Scientist: The target is molybdenum cofactor cytidylyltransferase from Rhodospirillales.

Target sequence: MAISTVSITAVLLAAGRSRRFGSENKLLADMGGAPMVRRTAERLCAGKAARVVVVVGHEGDRVAAALAGLPVAVVRNARHRDGLASSVRAGLAAVDGDAAGAMMCLADQPLLEPEHYNALIDAFAARPGRILVPYFEGKRGNPVILPAAILGAVLGTALEGGADSGFRVFIDAHPDWVDRLEMGSPAYTIDFDTPRALAALDKANKDGPKDQHLKRAMEP

Starting minibinder: MSRRGREKRVRYRFIDSNGEEKIDYEFIFFTDNEEERDEFDKNFLRNLAKQYKDDPEIQKWIERLLSQ

Colleague: Every structure and outcome here is a model's prediction, not a laboratory measurement.

Scientist: The starting design is our first template. Is this binder improved by D24T with F29Y?

Colleague: It appears not; predicted binding worsens. The template's D24 pairs backbones with target A78, and its F29 rests against target A73. The variant cannot be placed reliably, and either substitution could be responsible.

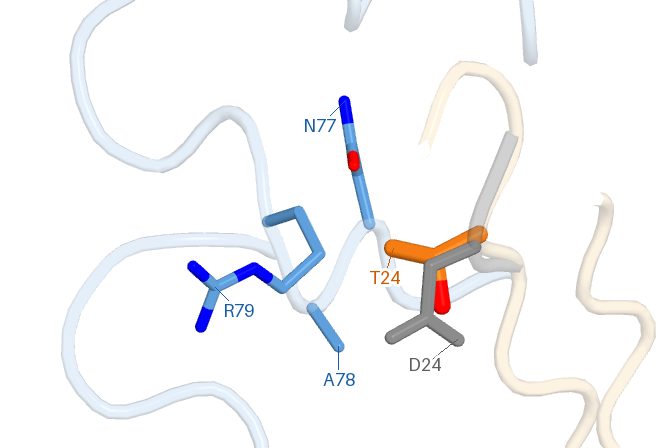
D24T overlaid on the template's pose near target N77, A78 and R79, with the old side chain gray, the new one orange and target residues blue. Here and below, any dashes link polar atoms that lie close in one sampled model; the description keeps to bonds found in a majority of the models.

Scientist: What's the verdict on E63Q?

Colleague: Neutral, with predicted binding about unchanged. Neither side chain keeps contact with the target from the binder's second helix, so this charge seems to matter little. We keep E63.

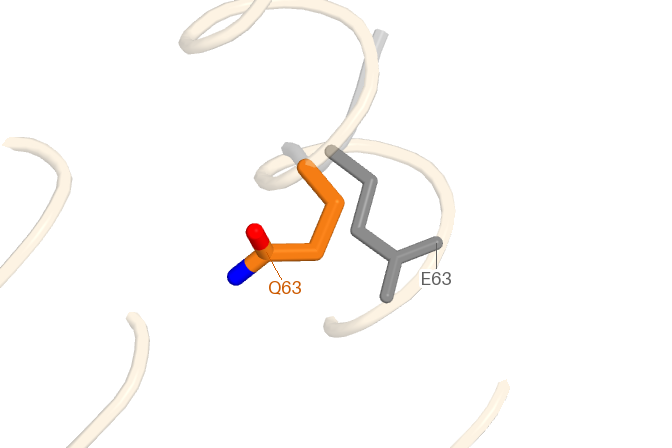
E63Q, with no target residue near enough to draw.

Scientist: Does the N47I variant retain less affinity than the template?

Colleague: Yes, it is predicted to retain less. N47, in the binder's first helix, hydrogen-bonds to the backbone of target A93 and V95. Isoleucine's side chain cannot make such bonds, which may explain why the variant's pose becomes uncertain.

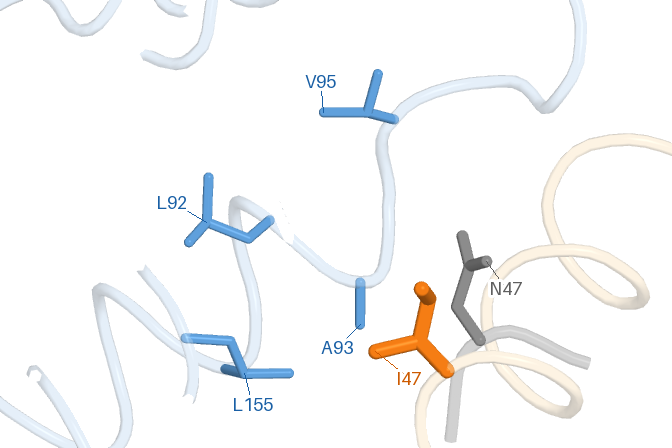
N47I beside target L92, A93, V95 and L155.

Scientist: Is the E26R variant worse at binding than the template?

Colleague: Yes, far worse in the prediction. E26, on the binder's second strand, pairs backbones with target R76 and forms a salt bridge to it, though it also lies near the target's acidic D61. Arginine leaves no dependable pose, plausibly because attraction to R76 turns into repulsion.

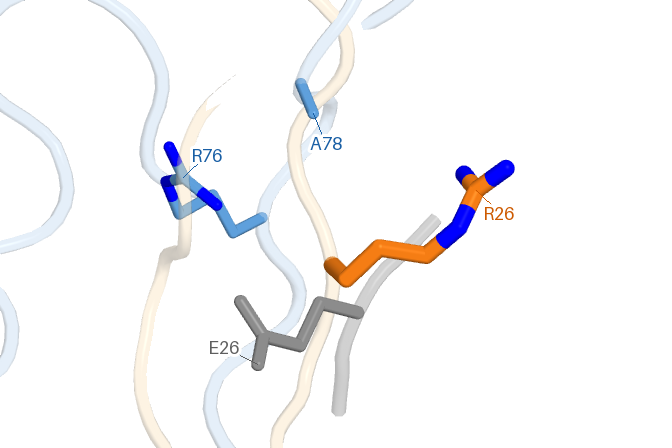
E26R overlaid on the template's pose, with target R76 and A78.

Scientist: If a variant with E39K and K60E were built, would it beat the template?

Colleague: Most likely, yes, by the model's estimate. Neither binder position had lasting contact with the target. Now K39, in the first helix, grazes target D98, while E60 stays clear. Lysine may suit that acidic loop better than glutamate, but the credit cannot be divided. Both substitutions enter the template.

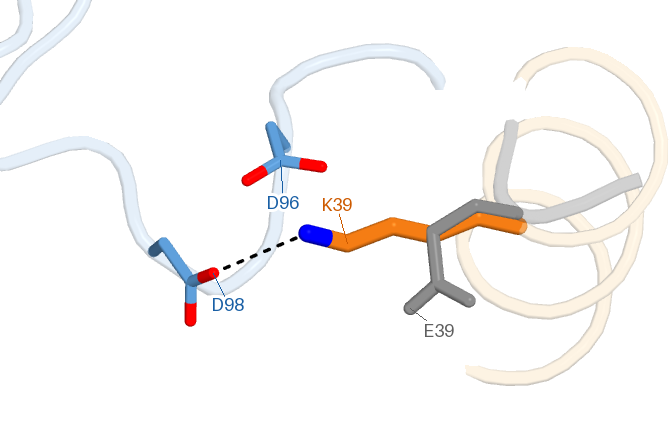
E39K near target D96 and D98.

Scientist: Is the binder improved by D24Y?

Colleague: It appears not; predicted binding worsens sharply. Where binder D24 sat against target A78, tyrosine gives no trustworthy pose. Backbone pairing does not itself require aspartate, so its small size or its charge may matter, which would also fit the earlier variant containing threonine.

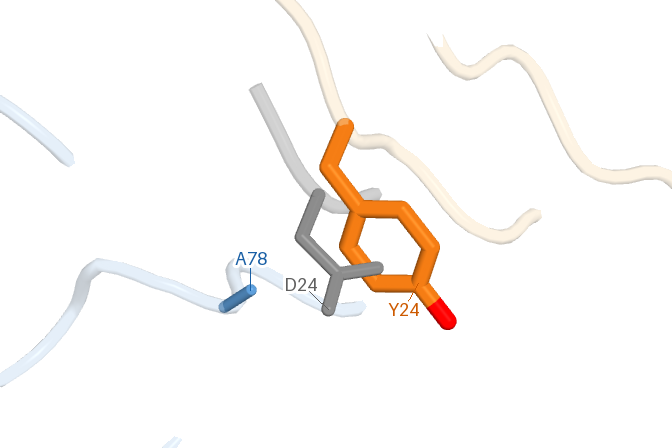
D24Y beside target A78.

Scientist: What's the verdict on R3Y with N43D?

Colleague: Neutral; computed binding is about the same. Binder position 3 stays off the interface. N43 hydrogen-bonded to the backbone of target V95 and G97. D43 keeps the G97 bond and gains a salt bridge to target R51, but sits near the like charge of target D96. Binder K39 mirrors this, bridging to D96 while approaching R51. Gains and costs may cancel, and neither substitution is kept.

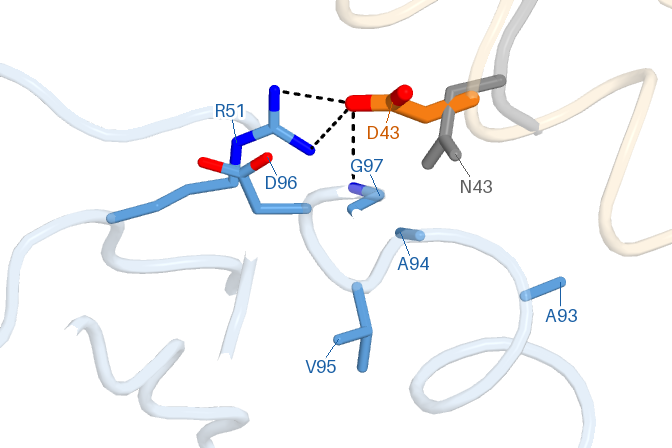
N43D among target R51, A93, A94, V95, D96 and G97.

Scientist: Does the D41L variant retain less affinity than the template?

Colleague: No, it is predicted to hold much more. Neither residue makes sustained contact with the target, although neighbouring binder F40 now reaches target V53. That hardly explains so large a gain. Leucine favors helices more than aspartate does, so it may steady the first helix or its fit within the binder. The template takes L41.

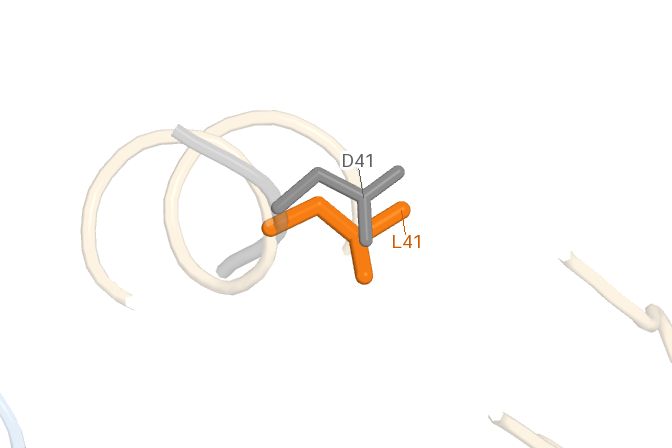
D41L, with no target residue within drawing range.

Scientist: Is the F44H variant worse at binding?

Colleague: Yes, the model puts it far behind. Binder F44 lies against target A93 and A94. Histidine hydrogen-bonds to the A93 backbone instead, but the pose shifts: binder Y25 leaves target V75, and binder Q51 loses target R89 and L155. A smaller, polar ring seems a poor cover for this nonpolar patch.

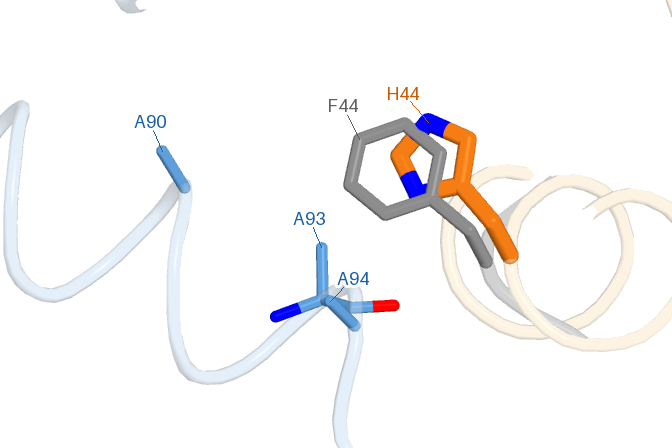
F44H facing target A90, A93 and A94.

Scientist: Would a variant with E26F and Q51Y beat the template?

Colleague: Probably not; it is expected to fall far short. Binder F26 still pairs backbones with target R76 and leans on it, but cannot form the salt bridge. Binder Q51 hydrogen-bonded to the backbone of target R89 and touched L155, whereas Y51 holds no contact. Binder Y25 also loses target V75. The damage could come from either substitution or both.

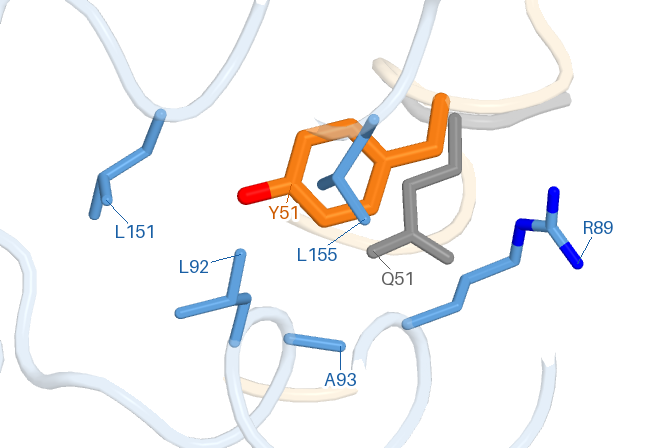
Q51Y near target R89, L92, A93, L151 and L155.

Scientist: Is the binder improved by E26D?

Colleague: It appears not; the prediction hardly changes. The shorter acid keeps the backbone pairing and salt bridge with target R76, and is no longer close to target D61. Elsewhere, binder E36 bridges to target R51, and F44 replaces Y25 against target V75. Taken with the arginine and phenylalanine variants, this suggests charge matters more than length here. E26 stays.

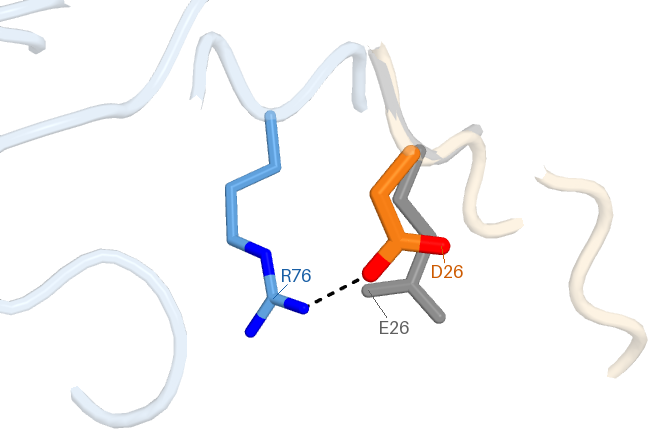
E26D beside target R76.

Scientist: What's the verdict on F27Q with F44L?

Colleague: Strongly unfavourable, with much weaker predicted binding. Binder F27 covered target V75, and F44 covered target A93 and A94. The model cannot settle on a pose for the variant. Losing nonpolar bulk from strand and helix together may be too much, though neither loss is isolated.

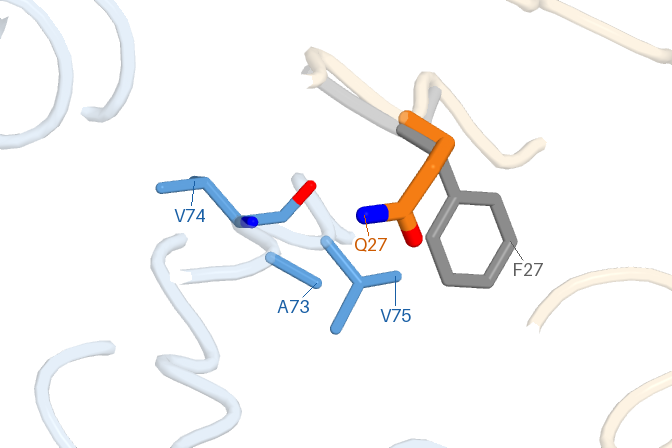
F27Q overlaid on the template's pose, with target A73, V74 and V75.

Scientist: Does the variant with F29E and F44L retain less affinity?

Colleague: Yes, far less is predicted. Binder F29 rested on target A73, while E29 only brushes A73 and R51. Binder L44 just skims target A93, which binder L48 now meets, and binder F30 loses target L67 and G69. The nonpolar contact looks thinner, but F44L has again come with a partner, so its own cost is unknown.

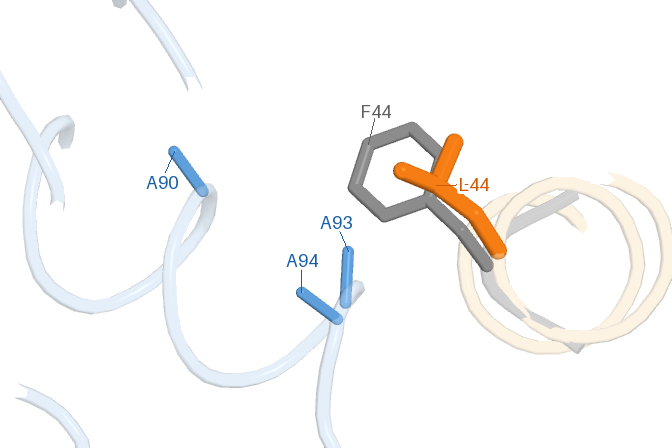
F44L facing target A90, A93 and A94.

Scientist: Is the F27I variant worse at binding than the template?

Colleague: No, it is predicted to be better. Isoleucine gives up the ring's contact with target V75 and only grazes target V74. However, binder F44 now reaches V75, and binder L48 meets target A93. A smaller, still nonpolar residue that favors strands may let the helix settle closer. I27 joins the template.

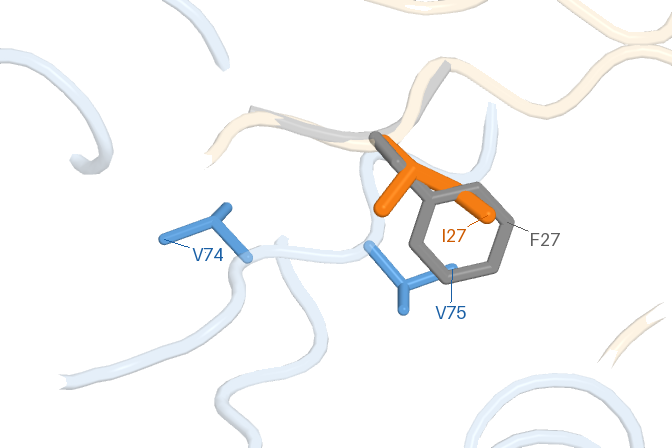
F27I beside target V74 and V75.

Scientist: If the I23L variant were built, would it beat the template?

Colleague: Probably not; they are expected to be even. Either side chain on the binder's second strand only brushes target R79. Binder Y25 loses target V75 and binder R9 no longer crowds target R76, with no evident net effect. I23 remains.

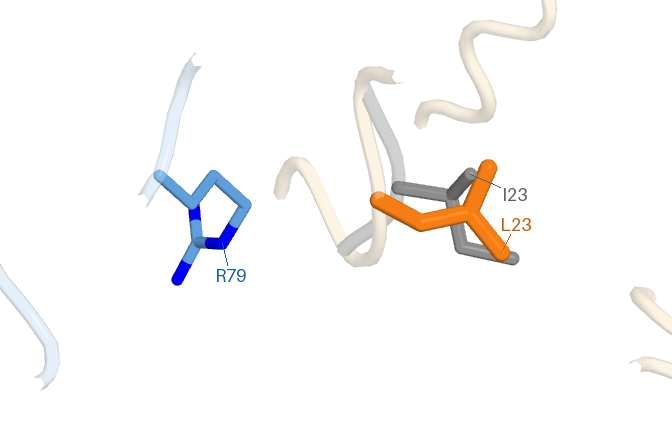
I23L near target R79.

Scientist: Is the binder improved by F30Y?

Colleague: It appears not; predicted binding stays about level. From a binder loop, either ring nestles against target L67, A68, G69, V72 and V74. Tyrosine adds a hydrogen bond to the backbone of target A64, which may merely repay the cost of taking its hydroxyl out of water. We keep F30.

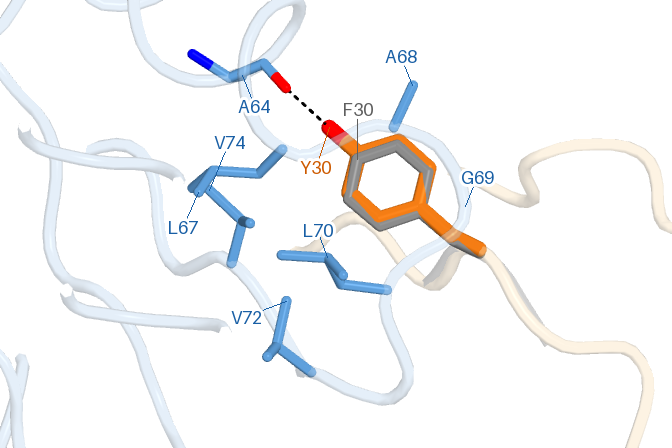
F30Y among target A64, L67, A68, G69, L70, V72 and V74.

Scientist: Which design comes out best overall?

Colleague: The one carrying F27I, E39K, D41L and K60E. It has a confidently modelled interface and is predicted to bind far better than the start.

Final minibinder: MSRRGREKRVRYRFIDSNGEEKIDYEIIFFTDNEEERDKFLKNFLRNLAKQYKDDPEIQEWIERLLSQ

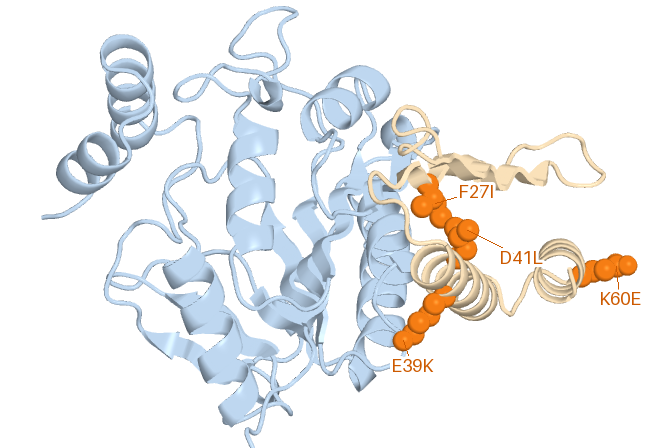
The final complex, with the target pale blue, the binder pale orange and side chains that differ from the start as orange spheres.

Scientist: So what does this target want from a binder?

Colleague: The predictions favor a strand that pairs with the target's backbone, using binder positions 24, 26 and 28 against target A78, R76 and V74. They favor aspartate at 24, either acid at 26 for the salt bridge, and isoleucine over phenylalanine at 27. Binder Y25 and F29 cover nonpolar surface along that strand, and either phenylalanine or tyrosine serves at 30.

On the binder's first helix, they favor F40 and F44 over the patch around target A94, with polar N43, N47 and Q51 bonding to exposed target backbone, though aspartate seems tolerated at 43. Leucine at 41 helps without touching the target, and lysine at 39 may suit the nearby acidic loop.

They argue against arginine at 26, tyrosine at 24, histidine at 44 and isoleucine at 47. Replacing F29 or Q51 also looks risky, though those changes appeared only in pairs. An added hydrogen bond or salt bridge does not guarantee a predicted gain, especially when it costs nonpolar contact or brings like charges together.